A binder for the MI domain of Neurospora crassa pre-mRNA-splicing factor cwc22 faces a problem of mixed chemistry. The site offers aromatic and aliphatic side chains on helices, with arginines, histidines and acidic residues close by, so one binder surface has to fit both oily and polar neighbours.

Target sequence: NLRRTIYLSIQSSADPEEAAHKLMKLRLPAGQEAELVSMIVESCAQEKVYLKFMGLLGERFARLNRMWMDLFEESFAKYYSTIHRYETNKLRNIARFFGHLLATDAIGWHVFSVIHL

The starting design is a minibinder of 88 residues: NNDWLPIPGETREEYKIRLKIMLRQLSFLIFTLMAEMKIIKKKIKKLKKAGEDPAEVARLERIYKILKKFKKLDKKKYKRVAKALAAV

A model of the two together, with the target as the first chain:
């Protein structure tokens, strides 16, 4: 139900600002912020091709505060550690999503340093 | 760090699967770096064309060099892992 509401909020929005506004108005049950992050990244992964809309949406949330930034950084690490679960096209969309967040300083690029070291 | 070498007790099939996973992880990192670098390069070009913010241009150029180095290292490791997989 929450997942369906998040999905529909994203799909019914004309631009990332509208989508972010709708999602921010949701009364998330306690501890469900990670689920929102998961649904944003999964919505991006499920597209036929990468949509800049998705990167901009993620960026807006990641910039809200430290908790959201941390959740997106944790999401990157989770996709890396569970890479075997995803087909190549989804991984390419996810990589472009996180590339956008890194390039706009929405998340810290130290995630590369930890993984490479 | 030679994490692409066989681990004691690992079967041939387990090793093969682990190498395939490593190749996918490296591809993911390489694609992420490429996507980030593309956006940074565009921003550098825009700022230079406008004649704006030379300090930010310098910062972005430094970041781009670091990312290019990471990408080169990941590609080198990819080739080594792929060679190991082919030999299994």
């Amino acid at each position: 139900n929450l997942r369906r509401t998040i999905y529909l909020s994203i799909q019914s929005s004309a631009d990332p600002e509208e989508a972010a506004h709708k999602l921010m108005k949701l009364r998330l049950p306690a501890g469900q912020e990670a689920e929102l992050v998961s649904m944003i990244v999964e919505s991006c992964a499920q597209e036929k091709v990468y949509l800049k809309f998705m990167g901009l949406l993620g960026e807006r949330f990641a910039r809200l505060n430290r908790m959201w930034m941390d959740l997106f950084e944790e999401s990157f690490a989770k996709y890396y550690s569970t890479i075997h679960r995803y087909e190549t096209n989804k991984l390419r969309n996810i990589a472009r999503f996180f590339g956008h967040l890194l390039a706009t300083d929405a998340i810290g690029w130290h995630v590369f340093s930890v993984i490479h070291l | 760090n030679n994490d692409w070498l066989p681990i004691p007790g690992e079967t041939r099939e387990e090793y093969k699967i682990r190498l395939k996973i490593m190749l996918r992880q490296l591809s993911f990192l390489i694609f992420t770096l490429m996507a980030e670098m593309k956006i940074i390069k565009k921003k550098i070009k825009k700022l230079k064309k406008a004649g704006e913010d030379p300090a930010e241009v310098a910062r972005l150029e430094r970041i781009y060099k670091i990312l290019k180095k990471f990408k080169k290292l990941d590609k080198k490791k990819y080739k080594r892992v792929a060679k190991a997989l082919a030999a299994v």

Its first helix makes most of the contact with the target, and its second helix adds a little. Each round tests a mutation against the parent sequence, meaning the best design up to that point. All structures and binding effects here are computational estimates that only experiments could confirm.

## Round 1: Phe28Asn

What happens with Phe28Asn in the binder's first helix? The mutation is expected to hurt badly. Phe28 nestles among the target's Phe76, Tyr80, Ile83, Ile94 and Ala95, whereas the asparagine variant cannot be placed reliably on the target. A small polar amide probably cannot fill this hydrophobic pocket, and Phe28 stays.

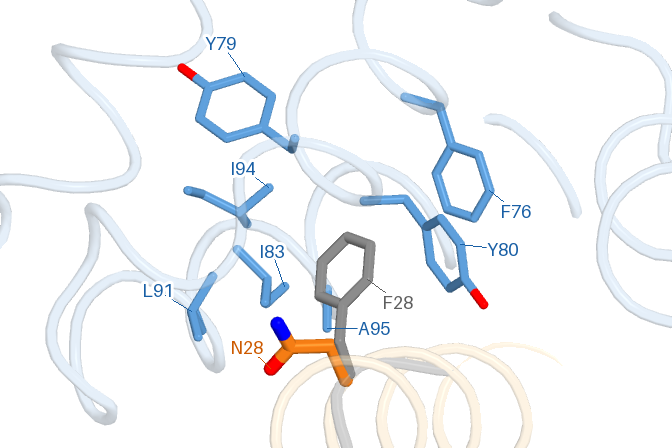
Phe28Asn laid onto the parent's pose, with the old side chain gray, the new one orange, and target Phe76, Tyr80, Ile83, Ile94 and Ala95 blue. Throughout, dashed lines are the polar contacts of just the one model drawn; some don't hold up in repeat predictions, and the text doesn't count them.

## Round 2: Arg24Thr

How does Arg24Thr, a turn earlier in the helix, fare? It is far inferior by the score. The binder's Arg24 rests against target Ile83 and hydrogen bonds to the backbone of Tyr86, in a target loop. With threonine, no dependable binding arrangement emerges. Lost reach or an awkward branched shape could be responsible, and the parent sequence stands.

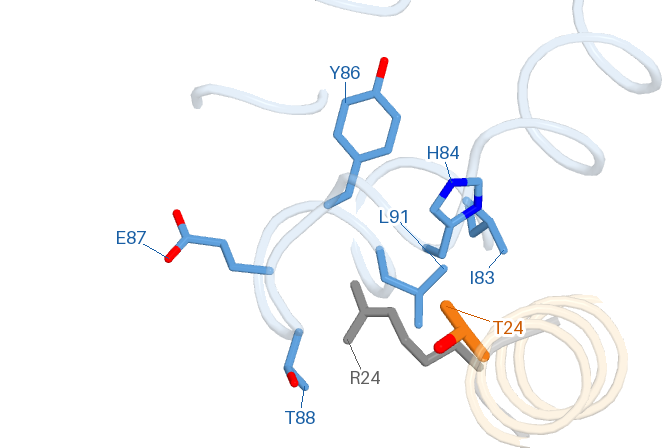
Arg24Thr beside target Ile83, His84, Tyr86 and Thr88.

## Round 3: Arg24Val

What does Arg24Val do at the same position? This variant is expected to be a much weaker binder and is set aside. Valine cannot supply arginine's hydrogen bond to target Tyr86, and the modelled complex is again uncertain. Valine and threonine both branch at the beta carbon, which suggests that shape or length matters more here than the hydroxyl that distinguishes them.

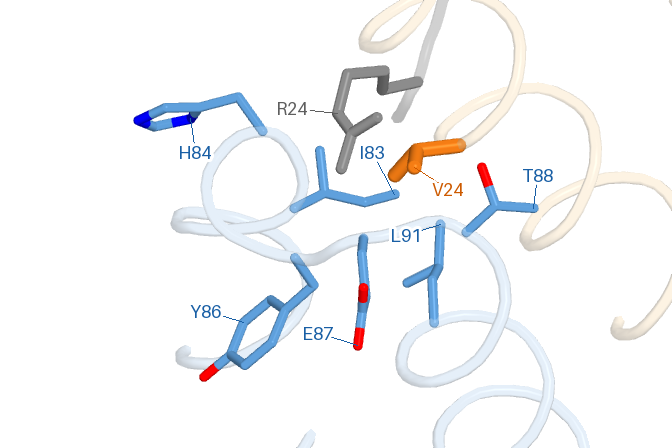
Arg24Val near target Ile83, His84, Tyr86 and Leu91.

## Round 4: Phe31Glu

What follows from Phe31Glu in the first helix? It is expected to help greatly. The binder's Phe31 leans on target Arg92, while glutamate keeps that contact, reaches Ala95 and forms a salt bridge with Arg96. A flexible acid plausibly suits this positively charged patch better than a rigid aromatic ring does. Phe31Glu enters the parent sequence.

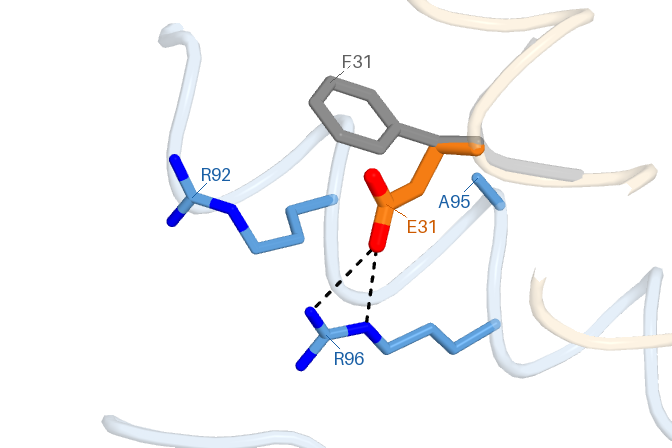
Phe31Glu with target Arg92, Ala95 and Arg96.

## Round 5: Arg24Val with Glu31

How does Arg24Val behave now that the binder carries Glu31? Once more it is far inferior by the score. Arginine's contacts with target Ile83 and Tyr86 give way to a complex too uncertain to interpret. The gain at position 31 apparently cannot offset this mutation, so Arg24 remains.

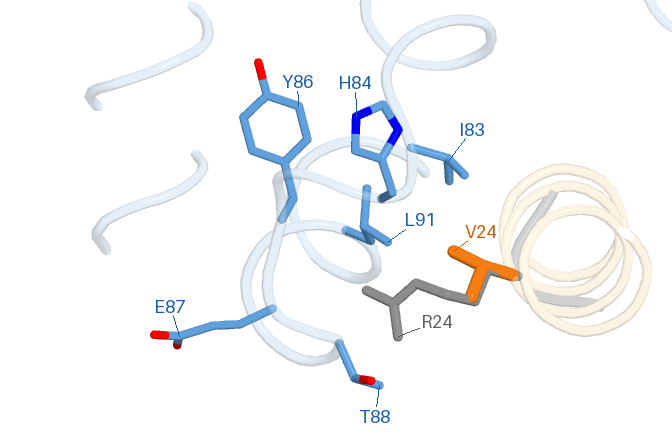
Arg24Val laid onto the parent's pose, near target Ile83, His84, Tyr86 and Thr88.

## Round 6: Leu29Tyr

What is the effect of Leu29Tyr, also in the first helix? A weaker binder is expected, and leucine stays. Leu29 fits against the target's Tyr80, Phe112 and Ile115. Tyrosine keeps these partners, adds Phe76 and hydrogen bonds to the backbone of Val111. The added contacts do not explain the decline, though crowding or the cost of burying a hydroxyl might.

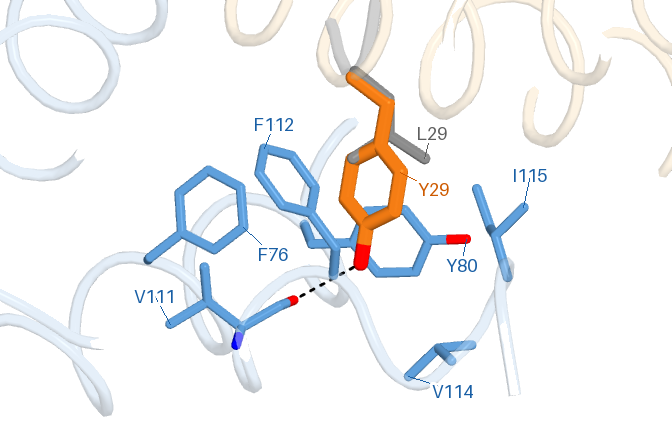
Leu29Tyr among target Phe76, Tyr80, Val111, Phe112 and Ile115.

## Round 7: Glu36Ala

Where does Glu36Ala, farther along the first helix, leave the design? The variant is superior by the score. Glu36 lies against target Gly99, Leu102 and Ala103, whereas alanine meets Gly99 and Trp109. Elsewhere, the binder's Arg24 shifts its packing from target Ile83 to His84.

A small, helix-friendly side chain probably sits more comfortably on this nonpolar surface than an acid with no charged partner. The parent sequence now carries Phe31Glu + Glu36Ala.

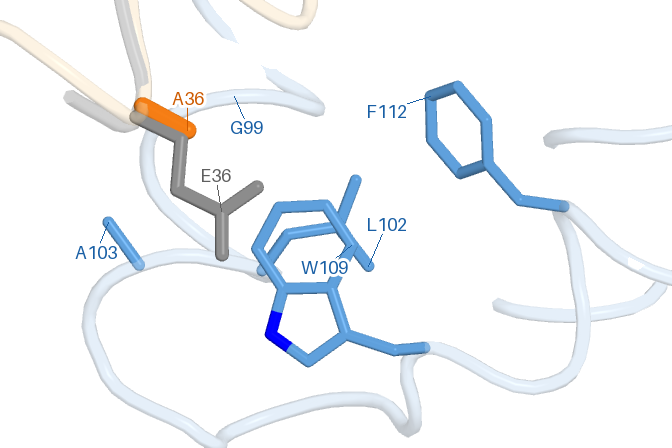
Glu36Ala facing target Gly99, Leu102, Ala103 and Trp109.

## Round 8: Ile39Met

Does Ile39Met, another turn along, alter the prediction? It is expected to make little difference. Both side chains lie against the target's His100 and Ala103, so either hydrophobic shape seems adequate. The parent sequence keeps Ile39.

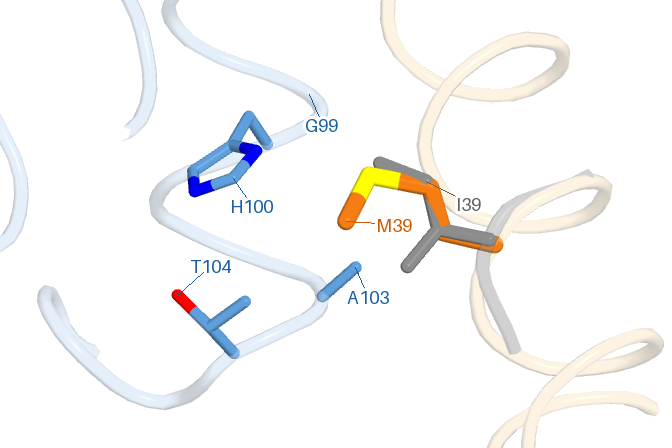
Ile39Met next to target His100 and Ala103.

## Round 9: Arg24Phe

What comes of Arg24Phe in this parent sequence? The two designs are about level by the score, so arginine is retained. Arg24 now touches target His84 and hydrogen bonds to Thr88 and the Tyr86 backbone. Phenylalanine keeps only the His84 contact, and the binder's Thr32 loses touch with target Ala95. Arginine's hydrogen bonds therefore look dispensable, at least in this background.

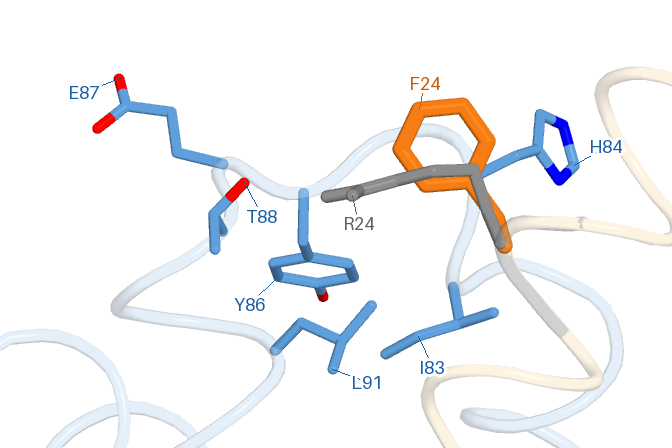
Arg24Phe alongside target His84, Tyr86 and Thr88.

## Round 10: Ile40Met

How does the first helix take Ile40Met? Predicted binding is essentially unchanged, and the mutation is not kept. Methionine takes over isoleucine's contact with target Ala103, while the binder's Thr32 parts from target Ala95. The longer side chain finds no new partner, which may be why it adds nothing.

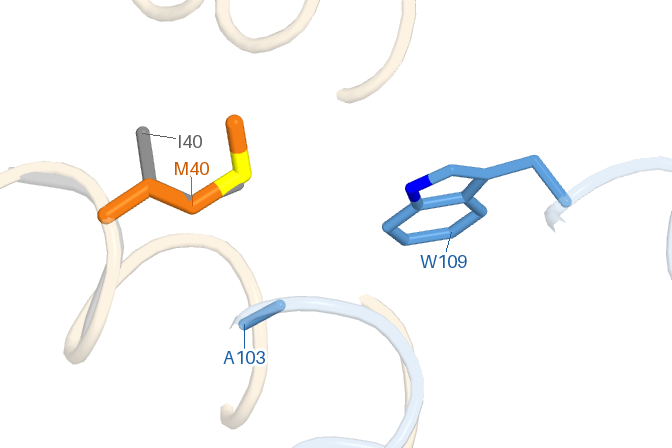
Ile40Met near target Ala103 and Trp109.

## Round 11: Phe70Leu

What about Phe70Leu in the second helix? It is expected neither to help nor to hurt. Phe70 touches target Trp109 in the starting design but has no persistent target contact in the current parent, and leucine has none either. The contact between binder Thr32 and target Ala95 drops out again. Position 70 appears peripheral, and phenylalanine stays.

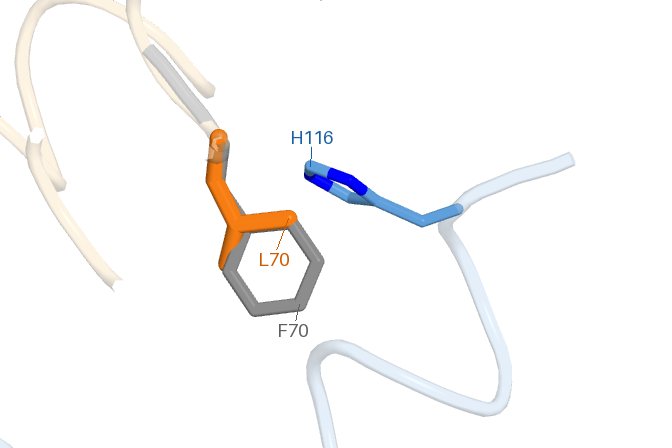
Phe70Leu shown with target His116.

## Round 12: Arg59His

How does Arg59His, also in the second helix, compare? It is roughly equal by the score. Arg59 forms a salt bridge with Asp105 in a target loop, while histidine makes no lasting contact. Ion pairs open to water often contribute little, which may be the case here. The parent sequence is unchanged.

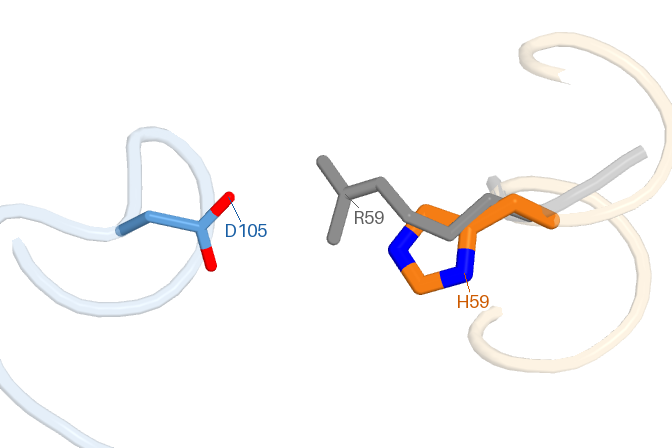
Arg59His shown with target Asp105.

## Round 13: Gln25Ile

What does Gln25Ile bring to the first helix? The variant is expected to bind about as well as its parent. Gln25 lies against target Tyr80 and Ile83 and hydrogen bonds to the Tyr80 backbone. Isoleucine retains only the packing with Tyr80, while binder Glu31 gains packing against target Arg96. The hydrogen bond seems inessential, but with no advantage to the swap, Gln25 stays.

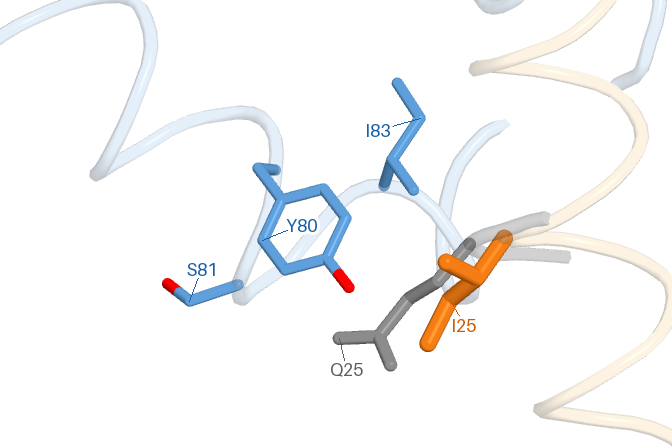
Gln25Ile beside target Tyr80, Ser81 and Ile83.

## Round 14: Glu31Met

What happens when Glu31Met makes this binder position neutral? The expected effect is negligible, and Glu31 is kept. Methionine rests on target Leu91 and Arg92, giving up glutamate's contact with Ala95 and its salt bridge to Arg96. The large gain in round 4 may thus owe more to replacing the ring with a flexible chain than to adding charge. Alternatively, the new packing may compensate for the lost ion pair.

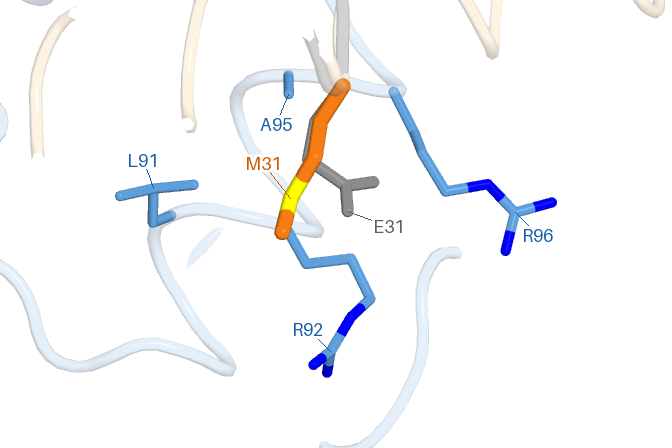
Glu31Met with target Leu91, Arg92, Ala95 and Arg96.

## Round 15: Leu33Met

Does Leu33Met in the first helix shift the balance? By the score, it is much the same. Either residue contacts target Phe112. In the variant, binder Ile63 reaches target Trp109, but binder Glu56 comes close to the similarly charged target Asp105. These effects might cancel, or each may simply be small, and Leu33 remains.

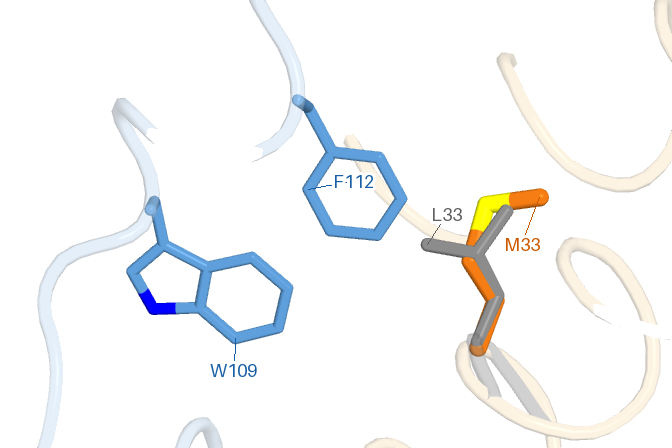
Leu33Met near target Trp109 and Phe112.

## Round 16: Arg24Gly

What results from Arg24Gly, which removes the side chain altogether? Binding is predicted to stay about the same, so the parent sequence stands. Glycine only grazes target Ile83 and Leu91, without arginine's packing on His84 or its hydrogen bonds to Tyr86 and Thr88.

Since both glycine and phenylalanine are tolerated, lost arginine contacts alone cannot explain the threonine and valine results. Beta branching may be the problem, or Glu36Ala may make the design more forgiving. The branched residues are tested only without Ala36, so both readings remain open.

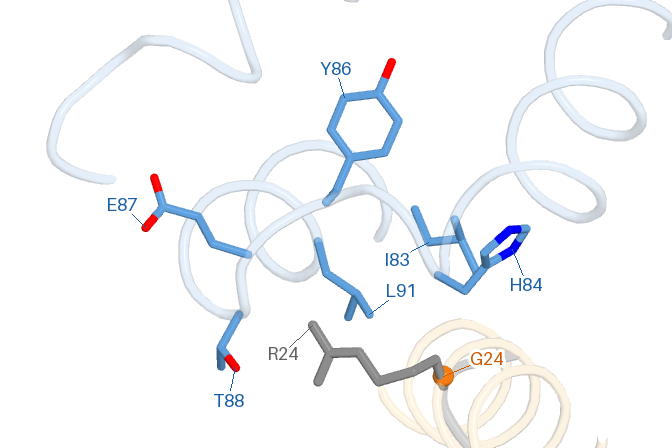
Arg24Gly near target Ile83, His84, Tyr86, Thr88 and Leu91.

## What the predictions favor

The best design overall carries Phe31Glu + Glu36Ala and is expected to be a much stronger binder than the start, with a confidently modelled interface.

Final sequence: NNDWLPIPGETREEYKIRLKIMLRQLSFLIETLMAAMKIIKKKIKKLKKAGEDPAEVARLERIYKILKKFKKLDKKKYKRVAKALAAV

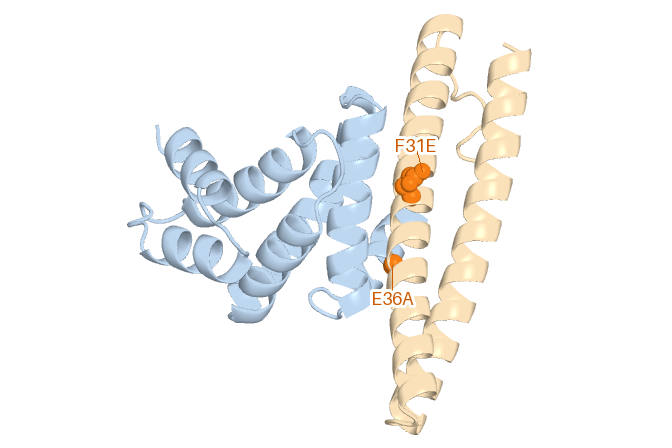
The whole final complex, with the target pale blue, the binder pale orange, and the side chains from Phe31Glu + Glu36Ala as orange spheres.

The predictions favor a helix that presents a hydrophobic centre to this target. Binder Phe28 fills the pocket around target Phe76, Tyr80 and Ile94, and leucine is preferred to tyrosine at position 29. Binder Thr32 and Leu33 extend the packing over target Phe112. Position 31 does best with a flexible side chain, glutamate or methionine, beside target Arg92, and position 36 with a small, uncharged alanine opposite target Gly99 and Trp109.

Other binder positions look more permissive, accepting methionine at 33, 39 or 40, isoleucine at 25, histidine at 59 or leucine at 70. The predictions argue against a small polar residue at 28, a bulky ring at 29 or 31, and an acid at 36. At position 24 they accept arginine, phenylalanine or glycine alongside Ala36, and disfavor threonine and valine wherever those are tried.